Q: A tyrosine sits on a strand of the target, flanked by an aspartate and a leucine. What protein is this, and what faces it?

A: It belongs to a DUF2690 domain-containing protein from Thermomonosporaceae, and the binder is a nanobody. Every structure and binding outcome here is a computer prediction, not a measurement.

Q: These are the sequences, each numbered sequentially rather than by an antibody scheme.

Target: MATATAAEAAAAPRSSAACTNAAGKYHGNVVGSHALVGYDSQGRPMEEGGTVKVWHSAACGTLWARVVKRAKYKDVARDTGISIDFYNTDLQRDDYLSSYAMTQGALETRAVPVGAHGSAQVGAAFLGDYEYTADQTVTF

Starting binder: QVQLQESGGGLVQPGGSLRLSCAASGDISIYDALGWYRQSPGKQRELVATITSTGITFHVYSVKGRFTISRENAKNAWYLQMNSLKPEDTGVYYCHAGRDGGRSSWGQGTQVTVSS

Predicted starting complex, target first:
């Protein structure tokens, strides 16, 4: 017996208020959290510059990320970037999102269509006293 | 979609250096990020480094201080300078160009082998 109704249940439209990433107010589950670490010329870890967190909403089939820089960068704009390599479930192919800006404090991406389950690779960086970087694979 | 072609791979001893080049068939200034990825046998492809249109760079921890990504918009090319190579760096290296809302472009890959 086919249970097509359960298998055909659609995620909420990504443009809906429940699925829109608006300034950190969208509350998916955190699926990843990593420090952005500054390294010296010899590759030794020197200090943390901030944190990147990754949220996922299974109901919306979306994933987004946000970097927050430590307090010394709250009021000073620095080059900041987030990248997401993901399988785009709307387009059914590998895809890429970048959010890059000269910004104070924090930067976040828009949500990308990843579906209810899967994985993505999320990177983040910003330029401060060091080049601070993080990279992680998240599973959801 | 631009076409991407890697060059500069090869066999090198531990501690050696290689410079990878990615040549694009068209204007790279339209991309938000240009990158290098690598894949070892039996593993997933992993990010190595990216460089943005504004010059911000990101290098994964395992290569920080040893690898440097750079770009030349006038030549529609970007590069990965790899110093102090280790056997763990062995793999196929792919260049990548990404634009928000667009399709990724990937090269065909160039083999880098680090062994004595």
């Amino acid at each position: 017996m086919a249970t097509a109704t359960a298998a055909e249940a659609a995620a909420a439209p990504r443009s809906s208020a429940a699925c829109t990433n608006a300034a950190g107010k969208y509350h998916g589950n955190v699926v990843g959290s990593h420090a952005l670490v500054g390294y010296d010329s010899q590759g030794r870890p020197m200090e943390e510059g901030g944190t990147v967190k990754v949220w996922h909403s299974a109901a919306c089939g979306t994933l987004w990320a946000r970097v927050v820089k430590r307090a010394k960068y709250k009021d000073v704009a620095r080059d900041t970037g987030i990248s997401i390599d993901f399988y785009n479930t709307d387009l059914q192919r590998d895809d890429y999102l970048s959010s890059y800006a000269m910004t104070q404090g924090a930067l976040e991406t828009r949500a990308v269509p990843v579906g209810a389950h899967g994985s993505a690779q999320v990177g983040a960086a910003f330029l401060g006293d060091y080049e601070y970087t993080a990279d992680q694979t998240v599973t959801f | 979609q631009v076409q991407l072609q890697e060059s500069g791979g090869g066999l090198v001893q531990p501690g050696g250096s290689l410079r990878l080049s990615c040549a694009a068939s068209g204007d790279i200034s339209i991309y938000d990020a240009l990158g290098w990825y690598r894949q070892s046998p039996g593993k997933q492809r992993e990010l190595v480094a990216t460089i943005t249109s504004t010059g911000i760079t990101f290098h994964v921890y395992s290569v920080k201080g040893r690898f440097t990504i750079s770009r030349e918009n006038a030549k529609n090319a970007w590069y990965l300078q790899m110093n102090s190579l280790k056997p763990e760096d062995t793999g196929v290296y792919y260049c990548h160009a990404g634009r928000d809302g667009g399709r990724s472009s990937w090269g065909q890959g160039t083999q880098v082998t680090v062994s004595s």

In the first trial, is the F58->Y variant predicted to be the better binder?

A: No, predicted worse. The binder's F58, in CDR2, lies against target residues including A125 and T133, and its backbone hydrogen-bonds to E131. Tyrosine adds only a hydroxyl, yet no reliable pose emerges to explain the loss. The starting design remains the incumbent.

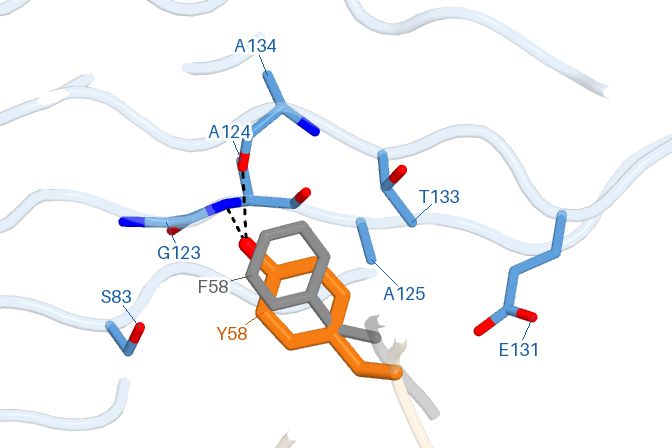
F58->Y near target A125, E131 and T133, with the old side chain gray, the new one orange and target residues blue. These views use one predicted model apiece and draw its polar contacts as dashes; only those that persist from model to model count as bonds in the text.

Q: Say we engineer T52->L into CDR2. Gain, loss, or no real change?

A: A predicted gain, and a new incumbent. Both side chains rest on target Y100, but greasier leucine probably suits the ring better. CDR3 also gains hydrogen bonds to the target backbone at D95, Y96 and S98, while the binder's Y37 loses contact with target D85.

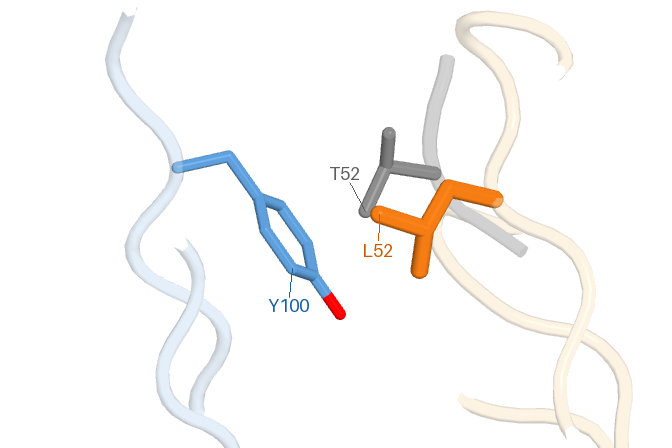
T52->L beside target Y100.

Q: A colleague expects G101->L to bind more poorly than the incumbent. Is that so?

A: Yes, far more poorly in the prediction. This CDR3 glycine hydrogen-bonds through its backbone to target R93 and Y96. Leucine yields no trustworthy pose, perhaps because such a close approach leaves no room for a side chain.

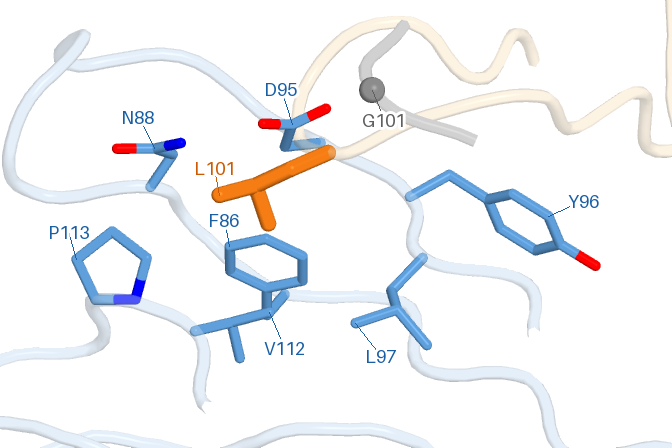
G101->L overlaid on the earlier pose, near target D95, Y96 and L97.

Q: What do G98->P and G101->S together do to affinity?

A: They lower predicted affinity sharply, leaving no dependable pose. The binder's G98 only grazes target Y96, while G101 makes those backbone bonds. Losing either glycine could distort CDR3, but this trial cannot separate them.

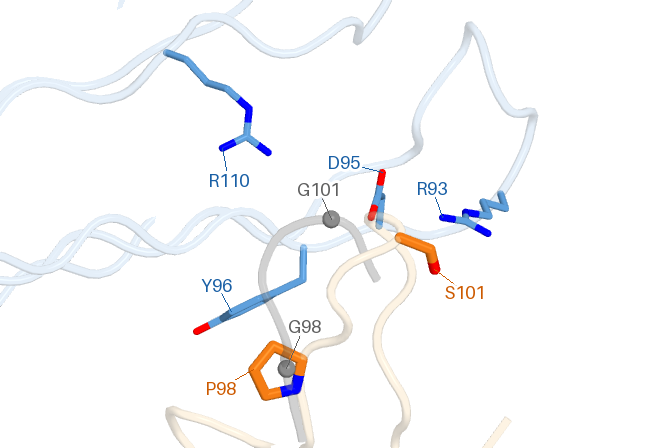
G98->P and G101->S overlaid on the earlier pose, near target R93, D95 and Y96.

Q: Is D100->H predicted to be the better binder?

A: No, predicted far worse. This CDR3 aspartate forms a salt bridge with target R110 and a hydrogen bond to the backbone of target S98. Histidine lacks the negative charge, which may be why the variant finds no convincing placement.

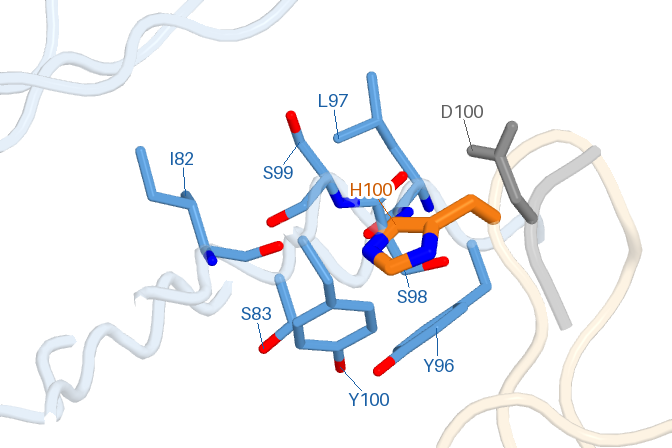
D100->H overlaid on the earlier pose, near target L97 and S98.

Q: Say we put R103->P into CDR3. Gain, loss, or neither?

A: A predicted gain, so it joins the incumbent. Arginine holds a positive charge close to target R93. Proline keeps the contact without the repulsion, and may also steady the loop.

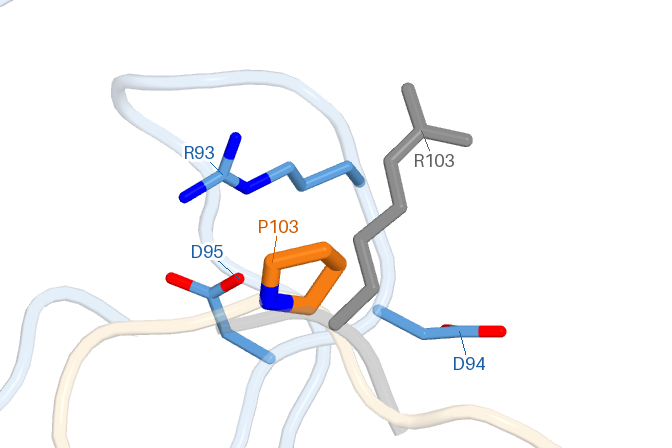
R103->P beside target R93, D94 and D95.

Q: My colleague thinks F58->M weakens binding. True?

A: True, and by a large predicted margin. The binder's ring now touches target A125, F126, E131 and T133. Methionine reaches only A124 and A125, and the backbone bond to E131 disappears. A flexible chain seems to cover this surface less well.

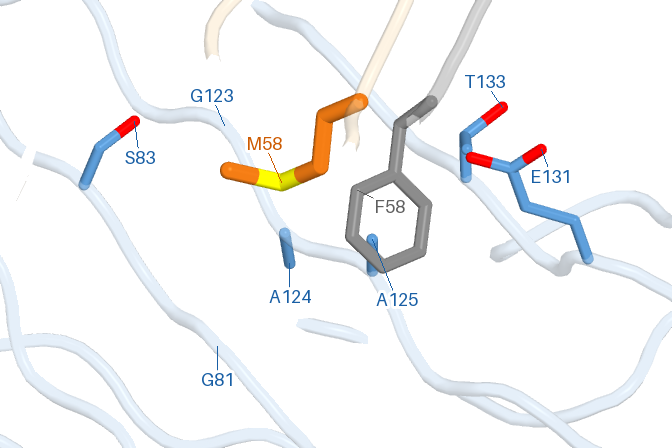
F58->M near target A124, A125, E131 and T133.

Q: What does F58->Y combined with G102->R do to affinity?

A: It raises predicted affinity, and both changes enter the incumbent. Y58 still lies on target A125, F126 and T133, though it lets go of E131. In CDR3, R102 keeps glycine's backbone pairing with target Y96 and adds a backbone hydrogen bond to D95, whose acidity may suit arginine. Tyrosine alone loses in the first trial, but the background differs, so neither change can take sole credit.

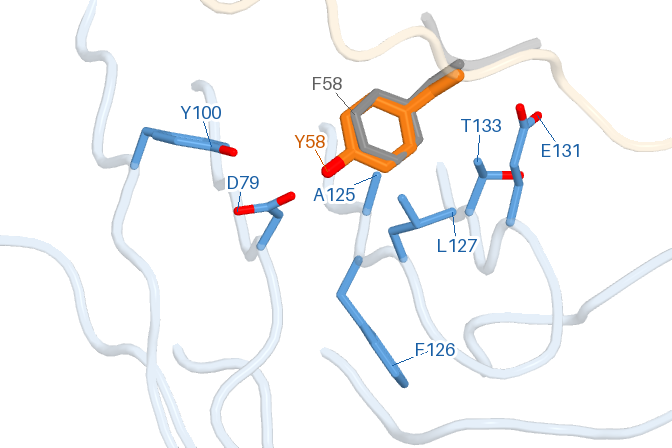
F58->Y near target A125, F126 and T133.

Q: Is the reversal P103->R predicted to be the better binder?

A: No, predicted far worse. Arginine touches target D94 but again brings like charge up to R93. The binder's L47 also loses its backbone bond to target D135, and its D100 stops packing against S98. Proline stays.

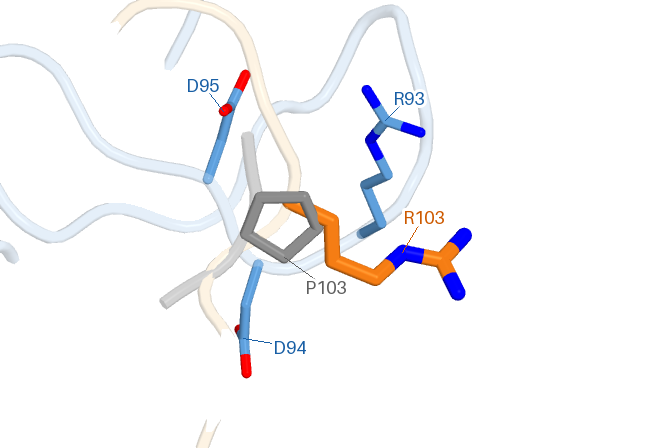
P103->R beside target R93, D94 and D95.

Q: Say we engineer in R102->Y and P103->Y. Gain, loss, or no real change?

A: A large predicted loss, with no credible pose. The outgoing residues engage target R93, D95 and Y96. Two bulky rings may not fit along that strand, though either could be responsible.

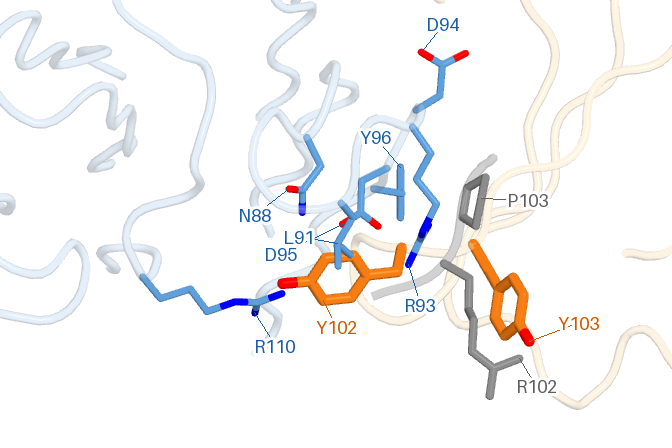
R102->Y and P103->Y overlaid on the earlier pose, near target R93, D95 and Y96.

Q: Does D32->N with T54->K bind more poorly, as my colleague suspects?

A: Yes, it is predicted to be much weaker. In CDR1, D32 rests on target S98, whereas asparagine only brushes S98 and Y96. In CDR2, T54 rests on target Y100, whereas lysine finds no lasting partner. Framework contacts with target Q121, D135 and T137 also vanish, despite a few gains in the loops. The blame cannot be divided.

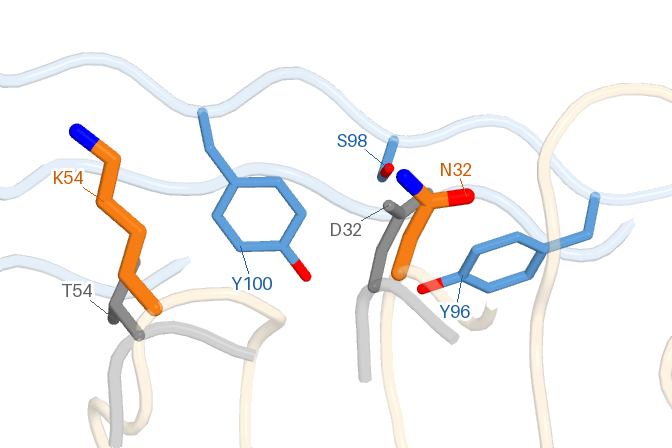
D32->N and T54->K near target Y96, S98 and Y100.

Q: What does R99->G do to affinity?

A: Predicted affinity falls steeply, and no reliable pose remains. This CDR3 arginine hardly meets target Y96, so contacts do not explain it. It may support the loop's shape.

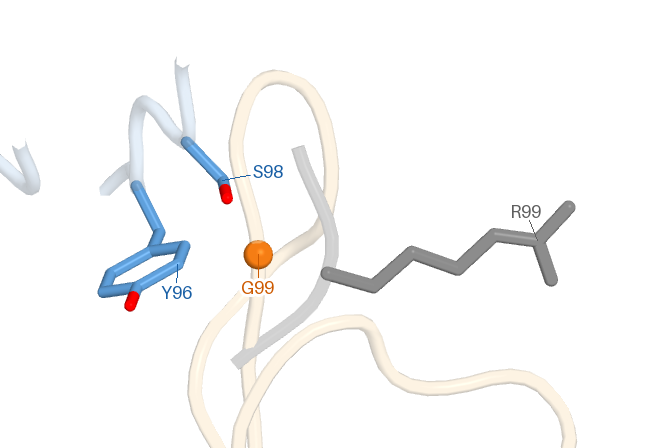
R99->G overlaid on the earlier pose, near target Y96 and S98.

Q: Is R99->K with P103->R predicted to be the better binder?

A: No, predicted far worse, without a settled pose. Lysine preserves the charge at a position that scarcely touches the target. P103->R is already very costly alone, so this says little about lysine.

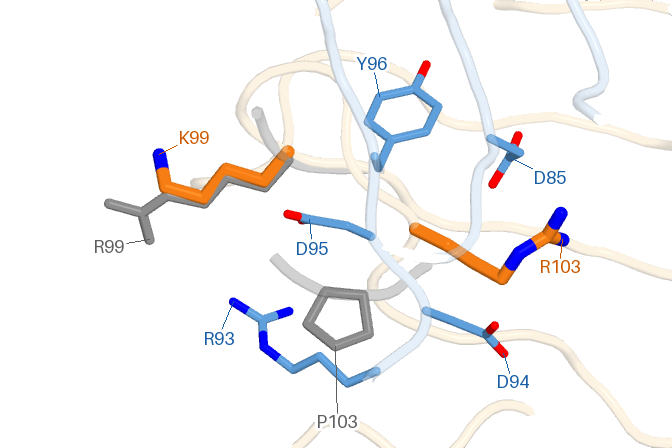
R99->K and P103->R overlaid on the earlier pose, near target R93, D94 and Y96.

Q: Say we try Y58->W with P103->E. Gain, loss, or neither?

A: A large predicted loss. Tryptophan picks up target G81 and E131 but gives up F126. Glutamate forms a salt bridge with target R93, yet sits near the equally negative D94. The binder's D100 and L47 lose their hydrogen bonds to target S98 and D135. Either change may be at fault, but the new salt bridge is evidently not enough.

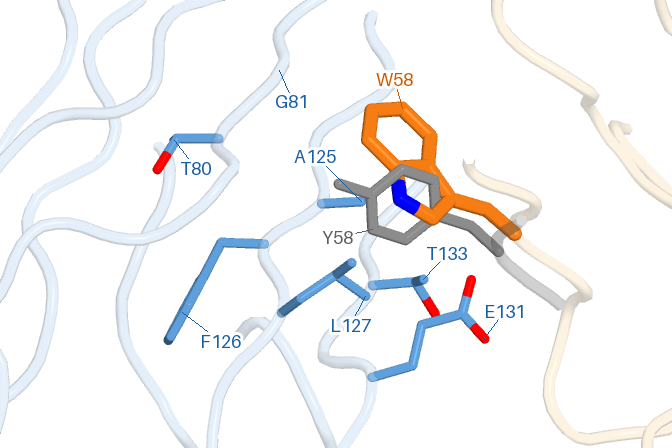
Y58->W near target G81, A125, F126 and E131.

Q: My colleague expects T57->I to weaken binding. Does it?

A: Yes, it is predicted to be weaker. Both side chains at this CDR2 position only skim target E131, and the binder's I56 actually gains contact with target L127. The contacts leave the loss unexplained.

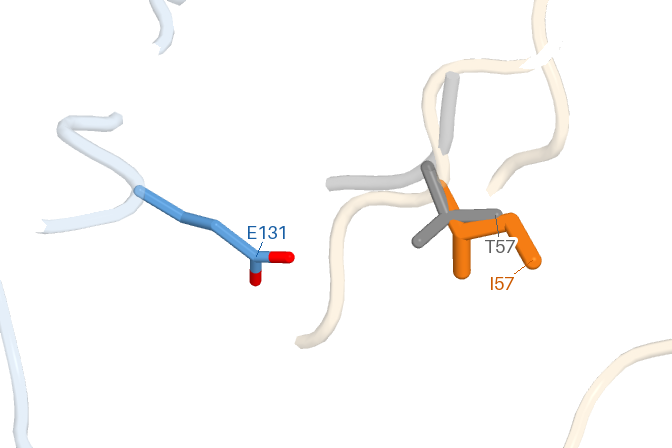
T57->I beside target E131.

Q: Which design is best overall?

A: The one carrying T52->L, F58->Y, G102->R and R103->P. It is predicted to bind far better than the start, with moderate confidence in its interface.

Final binder: QVQLQESGGGLVQPGGSLRLSCAASGDISIYDALGWYRQSPGKQRELVATILSTGITYHVYSVKGRFTISRENAKNAWYLQMNSLKPEDTGVYYCHAGRDGRPSSWGQGTQVTVSS

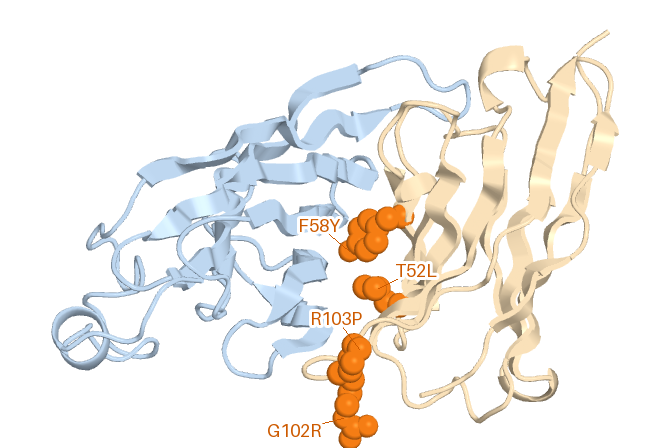
The final complex, with the target pale blue, the binder pale orange and the changed side chains as orange spheres.

Q: What does this target want from a binder?

A: The predictions favor a CDR3 whose backbone lies along target R93 to Y96, with glycine at binder position 101, arginine at 102 and proline at 103. An aspartate at binder position 100 pairs with target R110. In CDR2 they favor leucine at 52 against target Y100, and a six-membered aromatic ring at 58 over target A125, F126 and T133.

They disfavor positive charge beside target R93, bulk at binder position 101 and methionine at 58. They also favor keeping the binder's R99 and T57, however slight those contacts look.